Researcher: The target is a putative AAA+ superfamily ATPase from Mycoplasmopsis glycophila, possibly just one domain. The binder is a nanobody.

Target sequence: MENIIFNELRIRGYNVDVGVVIHRTEQEYKQLEIDFVAEKHNQKIYIQSALNLDDPAKLQQETKSLLALNDFFKKIVIVKNYSKTRIDQNGIIYMGLFEFLLNDEL

Starting nanobody: QVQLQESGGGLVQAGGSLRLSCAASGNTSSIFSMGWYRQAPGKEREFVAGIMESGTKYADSVKGRFTISRDNAKNTVYLQMNSLKPEDTAVYYCAALLRVNVRWYWGQGTQVTVSS

A model of the two together, with the target as the first chain:
């Protein structure tokens, strides 16, 4: 799944890299990873990939790095199973893999 | 779709203040979040401030000097910019993220020039 997402972003003309964000808690600093940081002209988009959204703990893990970002650039979780595009209360966008591939606008 | 109209830009001396406005029209009930971004010549567009129902965020470079606020009755967001510096010189863009199609909509921008 990650190779499909990477190749599609490159075909669309994005510069794609792995993201790192520093998250501070009361006790420690943690280094969190973002699967894809896609940049093109005046756009920046943060993308995580997930197989499904059924496990709340796994969902929290996948979104933790996106929530640590101090900006309002687009934050997307691409989900392998069938999921309609939606935005949660924190501004994280959930998008199905096939919807991502069929719709070339991010 | 939504249309965004920025206003309030101009020339100001360092240490001065400006207030930017962004009026939204069209499918405004679908707006999830709004924000301000800026772009200086030869640089990438950078985040300045954003607002959504759950709160606000600010870039570190403007925290404590800029305040974003929203008037829901007028579908307008404001950026109060205090203690302006020459480094704040840029075109300021308003942006809105719509819930219905998960797309960003951008205004045409307003120039802010801070002279030393």
């Amino acid at each position: 799944m990650e190779n499909i997402i990477f190749n599609e972003l490159r075909i669309r003309g994005y510069n794609v890299d792995v993201g790192v964000v520093i998250h501070r808690t009361e006790q420690e600093y943690k280094q969190l990873e973002i699967d894809f940081v896609a940049e093109k002209h005046n756009q920046k988009i943060y993308i995580q990939s997930a197989l499904n959204l059924d496990d709340p703990a796994k969902l929290q893990q996948e979104t933790k790095s996106l929530l640590a970002l101090n900006d309002f650039f687009k934050k997307i979780v691409i989900v392998k199973n069938y999921s309609k595009t939606r935005i949660d209360q924190n501004g994280i966008i959930y998008m199905g893999l096939f919807e991502f591939l069929l719709n070339d606008e991010l | 779709q939504v249309q965004l109209q920025e206003s309030g830009g101009g020339l100001v001396q360092a240490g001065g203040s400006l207030r930017l406005s962004c009026a939204a029209s069209g499918n405004t009930s679908s707006i999830f979040s709004m924000g301000w971004y800026r772009q200086a010549p030869g640089k990438e567009r950078e985040f300045v401030a954003g607002i959504m129902e759950s709160g606000t965020k600010y870039a570190d470079s403007v925290k404590g000097r800029f305040t974003i606020s929203r008037d829901n009755a007028k579908n307008t967001v404001y950026l109060q910019m205090n203690s302006l510096k020459p480094e704040d010189t840029a075109v300021y863009y308003c942006a809105a993220l719509l819930r219905v199609n998960v797309r960003w909509y951008w205004g045409q921008g307003t120039q802010v020039t801070v002279s030393s």

How does it sit?

Modeller: Every structure and outcome here is computed, not measured. Numbering runs sequentially along each chain, without an antibody scheme.

The target's loop residue Phe72 is surrounded by the binder's Ser33, Phe47, Met52, Lys57 and Trp104, and its backbone hydrogen-bonds to framework Tyr37. The binder's Phe32 and Leu97 rest on target strand residue Ile87. In CDR3, Val102 hydrogen-bonds through its backbone to target Lys74, and Arg103 forms a salt bridge with target Glu105.

Researcher: The first trial changes the binder's glycine 50 to leucine and leucine 97 to tyrosine. What happens?

Modeller: It ranks worse than the start, which remains our baseline. Gly50 in CDR2 grazes target Phe72, and Leu97 in CDR3 lies against Ile87. The variant has no reliable pose. Either larger side chain might crowd the interface.

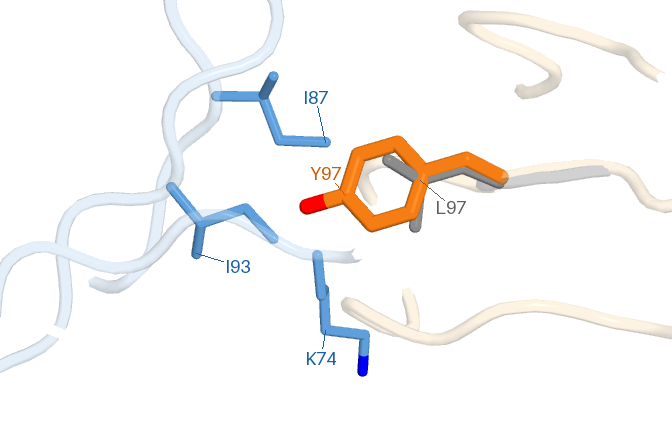
Leucine 97 to tyrosine, overlaid on the earlier pose near target Lys74, Ile87 and Ile93, with the old side chain gray, the new orange and the target blue. The close-ups each come from a single predicted structure, whose polar contacts are dashed; some don't hold up in repeat predictions, and the text doesn't count them.

Researcher: What about valine 102 to glycine?

Modeller: That is a predicted loss, with no dependable placement. Glycine could still offer a backbone hydrogen bond to target Lys74, but it removes the side chain touching Ile93 and may loosen CDR3.

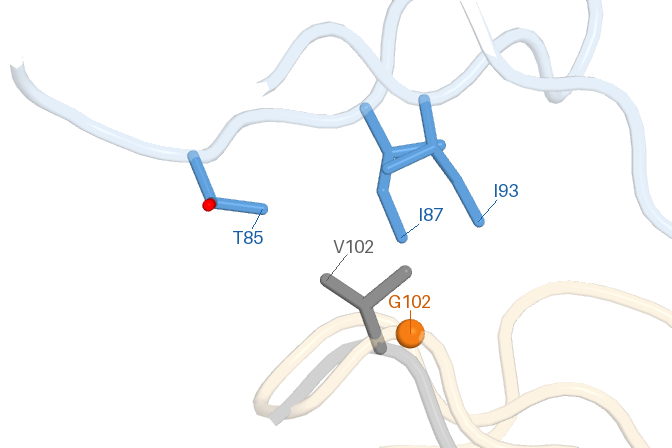
Valine 102 to glycine, with target Thr85, Ile87 and Ile93.

Researcher: And glycine 50 to tyrosine?

Modeller: It is predicted to be harmful, and the pose is uncertain. Both trials that enlarge this position fare poorly, suggesting little room beside target Phe72.

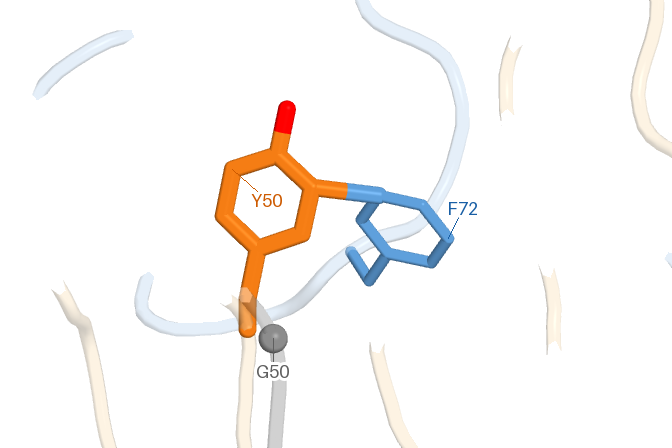
Glycine 50 to tyrosine, beside target Phe72.

Researcher: Suppose we change phenylalanine 32 to tyrosine and arginine 103 to alanine.

Modeller: The pair ranks worse, without a trustworthy pose. Phe32 in CDR1 lies against target Ile87, Gln89 and Gly91, while alanine cannot replace Arg103's salt bridge to Glu105. This trial cannot separate their effects.

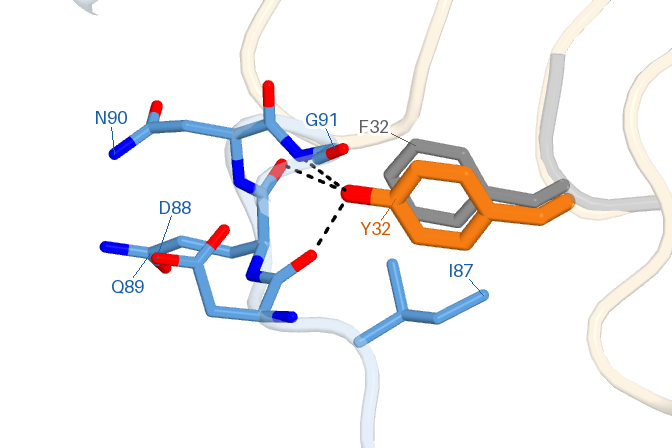
Phenylalanine 32 to tyrosine, with target Ile87, Gln89 and Gly91.

Researcher: What does methionine 34 to valine do?

Modeller: It gives a predicted gain and joins the baseline. Either residue at this CDR1 position only brushes target Phe72, though the binder's Phe47 now also reaches target Phe73. The effect may be indirect, since position 34 usually points into a nanobody's core.

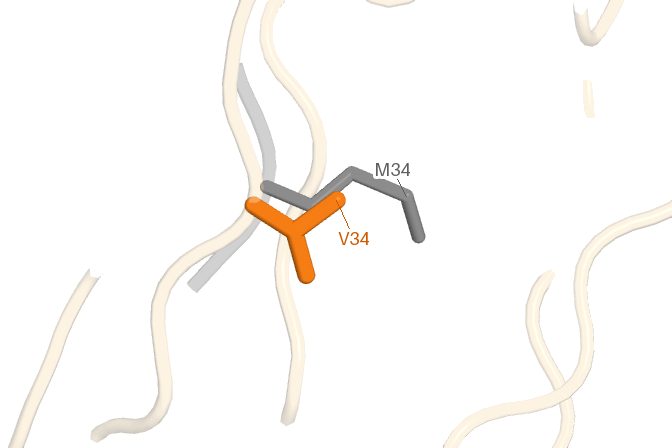
Methionine 34 to valine, with no target residue close enough to draw.

Researcher: Next is tryptophan 104 to glutamate.

Modeller: The modelled interaction gets much stronger, and the edit is carried forward. In the baseline, Trp104 in CDR3 rests against target Lys74, and glutamate does too. A negative charge plausibly suits that lysine, although no salt bridge appears. Meanwhile, binder Phe47 loses contact with target Phe73, and binder Lys57 with target Asn70, so contacts alone don't explain the size of the gain.

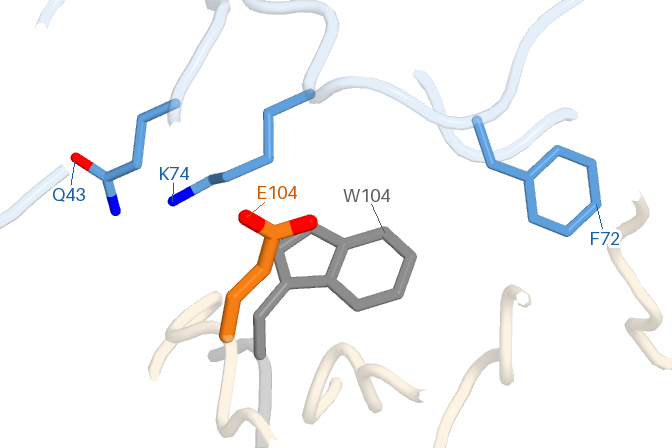
Tryptophan 104 to glutamate, with target Gln43, Phe72 and Lys74.

Researcher: How does isoleucine 51 to phenylalanine fare?

Modeller: It is predicted to be harmless, but the baseline stays. Both residues at this CDR2 position scarcely reach target Phe72. A new contact between binder Ser54 and target Asn90 brings no evident benefit.

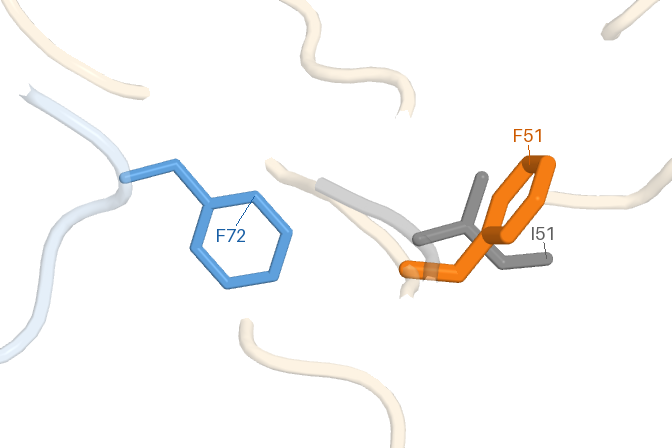
Isoleucine 51 to phenylalanine, near target Phe72.

Researcher: And its neighbour, methionine 52 to tryptophan?

Modeller: That variant is predicted to bind far more weakly. Met52 spans target Phe72 and Asn90, whereas tryptophan keeps only Phe72. A rigid ring system probably cannot follow the path of a flexible methionine. Binder Lys57 regains target Asn70 without making up the loss.

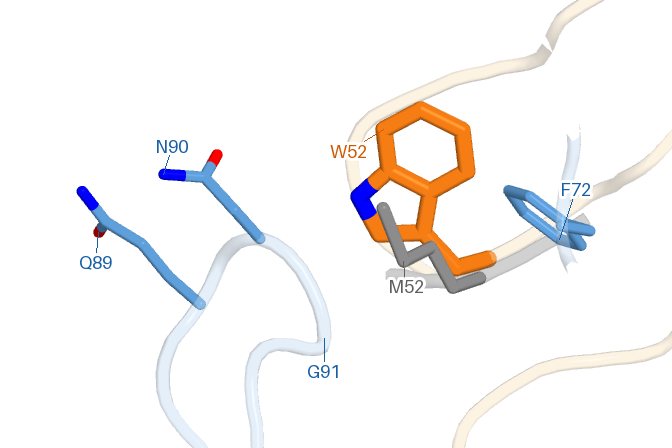
Methionine 52 to tryptophan, with target Phe72 and Asn90.

Researcher: What about phenylalanine 32 to tyrosine with arginine 99 to glutamate?

Modeller: Together they are a predicted loss. Tyr32 keeps target Ile87 and Gly91 and adds hydrogen bonds to the backbone of Asp88, Gln89 and Gly91. In CDR3, Glu99 settles against Ile87, which arginine only skims. Binder Val102 also reaches Ile87, and Lys57 reaches Asn70. The added contacts don't account for the result, though polar groups may be costly to bury here.

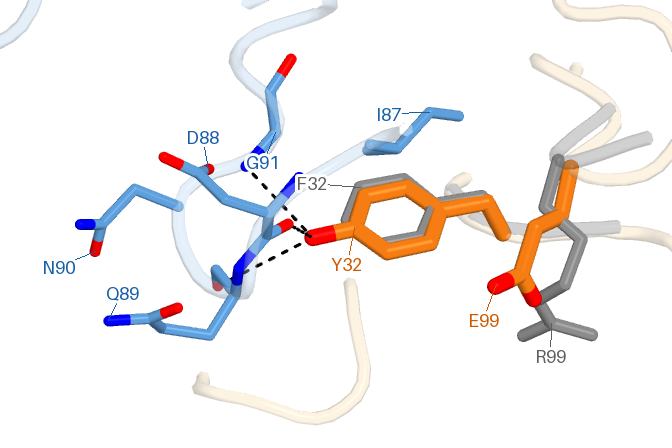
Phenylalanine 32 to tyrosine and arginine 99 to glutamate, with target Ile87, Asp88, Gln89 and Gly91.

Researcher: Does tyrosine 58 to arginine matter?

Modeller: It ranks about the same, so we keep tyrosine. This CDR2 residue hydrogen-bonds to target Asn70 through its backbone, which arginine does equally. Binder Lys57 also picks up Asn70.

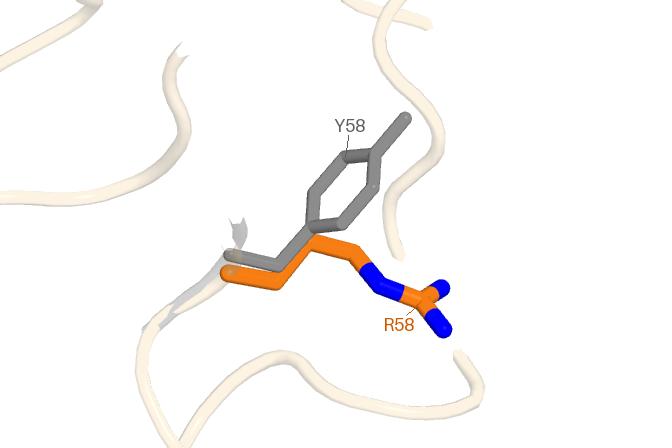
Tyrosine 58 to arginine, with no target residue close enough to draw.

Researcher: What happens with methionine 52 to leucine?

Modeller: The modelled interaction gets weaker. Like tryptophan, leucine holds target Phe72 but loses Asn90. Being hydrophobic seems insufficient here, and methionine's unbranched reach may be what counts.

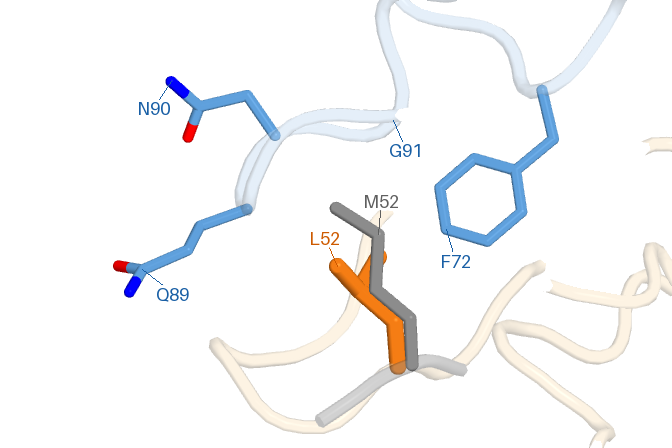
Methionine 52 to leucine, with target Phe72 and Asn90.

Researcher: Now take methionine 52 to phenylalanine with tyrosine 58 to leucine.

Modeller: That is a large predicted loss, leaving no credible pose. The baseline's Met52 contacts with target Phe72 and Asn90 are at stake, as is Tyr58's bond to Asn70. Earlier trials make position 52 the likelier cause, but neither edit is isolated.

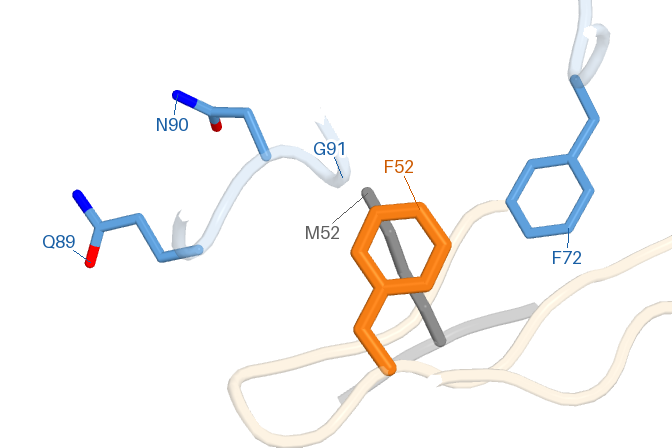
Methionine 52 to phenylalanine, with target Phe72 and Asn90.

Researcher: And lysine 57 to arginine?

Modeller: Predicted binding is essentially unchanged, and lysine stays. Both long, positive side chains lie along target Phe72 and hydrogen-bond to the backbone of Leu69, so they seem interchangeable in this part of CDR2.

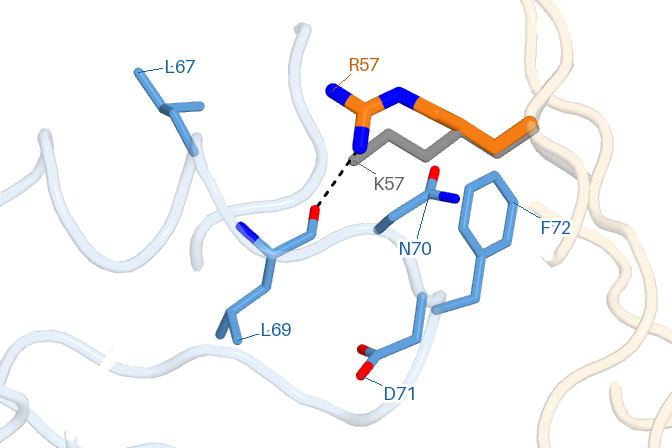
Lysine 57 to arginine, with target Leu69, Asn70 and Phe72.

Researcher: How about tyrosine 58 to serine?

Modeller: It is predicted to be harmless, and the baseline stands. The backbone bond to target Asn70 survives, and binder Lys57 again touches Asn70. The tyrosine ring appears dispensable.

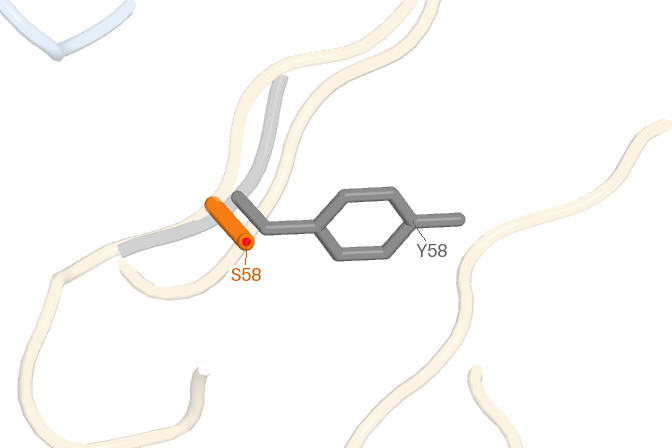
Tyrosine 58 to serine, with no target residue close enough to draw.

Researcher: What do arginine 99 to lysine and valine 102 to phenylalanine do together?

Modeller: The design is predicted to bind more tightly, and both edits enter the baseline. Lys99, like arginine, hardly meets target Ile87. Phe102 retains valine's backbone bond to Lys74 and its contacts with Thr85 and Ile93, then extends to Arg86 and Ile87. Fuller coverage of this partly hydrophobic patch is a plausible reason, though neither edit appears alone.

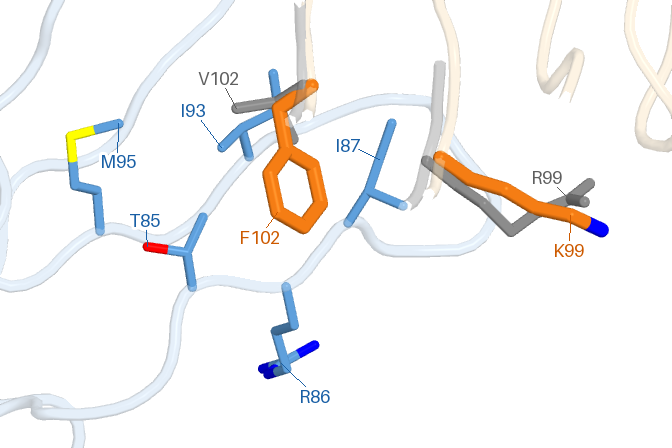
Valine 102 to phenylalanine and arginine 99 to lysine, with target Thr85, Arg86, Ile87 and Ile93.

Researcher: Consider tyrosine 58 to tryptophan with alanine 59 to tyrosine.

Modeller: This ranks far worse. Trp58 moves against target Phe72, and the backbone bond to Asn70 passes to Tyr59, where alanine only grazes that residue. Binder Lys57 loses target Leu69 and Phe72, and Ser54 loses its hydrogen bond to the backbone of target Gln89. The bulky pair seems to shift CDR2 out of position.

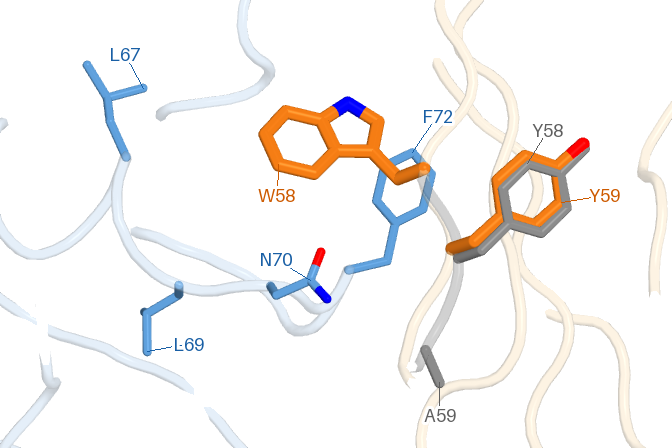
Tyrosine 58 to tryptophan and alanine 59 to tyrosine, with the old binder overlaid on the new pose near target Leu69, Asn70 and Phe72.

Researcher: And phenylalanine 32 to tyrosine by itself?

Modeller: It is predicted to be harmful, so phenylalanine stays. The ring still meets target Ile87 and Gly91, and tyrosine again hydrogen-bonds to the backbone of Asp88, Gln89 and Gly91. Those bonds may not repay the cost of stripping water from the hydroxyl and the target's backbone. This edit could also have contributed to both earlier losses that include it.

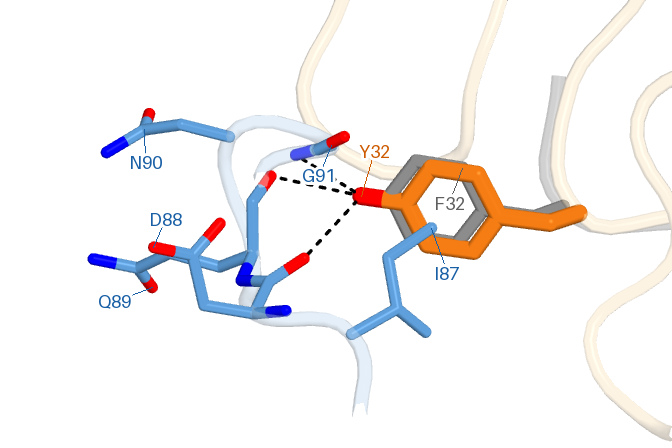
Phenylalanine 32 to tyrosine, with target Ile87, Asp88, Gln89 and Gly91.

Researcher: Which design is best overall?

Modeller: It is the baseline carrying methionine 34 to valine, arginine 99 to lysine, valine 102 to phenylalanine and tryptophan 104 to glutamate. It ranks far better than the start, with a confidently predicted interface.

Final nanobody: QVQLQESGGGLVQAGGSLRLSCAASGNTSSIFSVGWYRQAPGKEREFVAGIMESGTKYADSVKGRFTISRDNAKNTVYLQMNSLKPEDTAVYYCAALLKVNFREYWGQGTQVTVSS

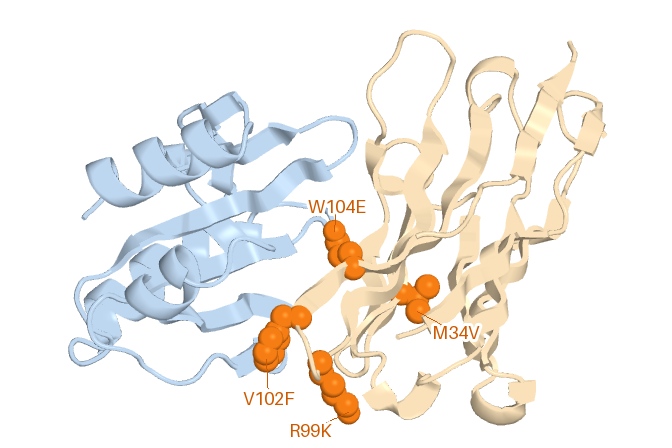
The final complex, with the target pale blue, the binder pale orange and side chains that differ from the start as orange spheres.

Researcher: So what does this target want from a binder?

Modeller: The predictions favor a close fit around target Phe72, with the binder keeping a tiny Gly50, a flexible Met52 that also reaches Asn90, and lysine or arginine at 57. Framework Tyr37 and Phe47 contact this loop too, though neither is varied. Binder position 58 works through its backbone and accepts tyrosine, arginine or serine, while valine is preferred to methionine at 34.

Over target Ile87 and Ile93, the best design places hydrophobic Phe32, Leu97 and Phe102, with Lys99 at the edge. It also matches charges, with binder Glu104 beside target Lys74 and binder Arg103 paired with target Glu105.

The predictions argue against bulk at binder position 50, leucine or aromatics at 52, large rings at 58 and 59 together, glycine at 102, and a hydroxyl on Phe32, even though it adds hydrogen bonds.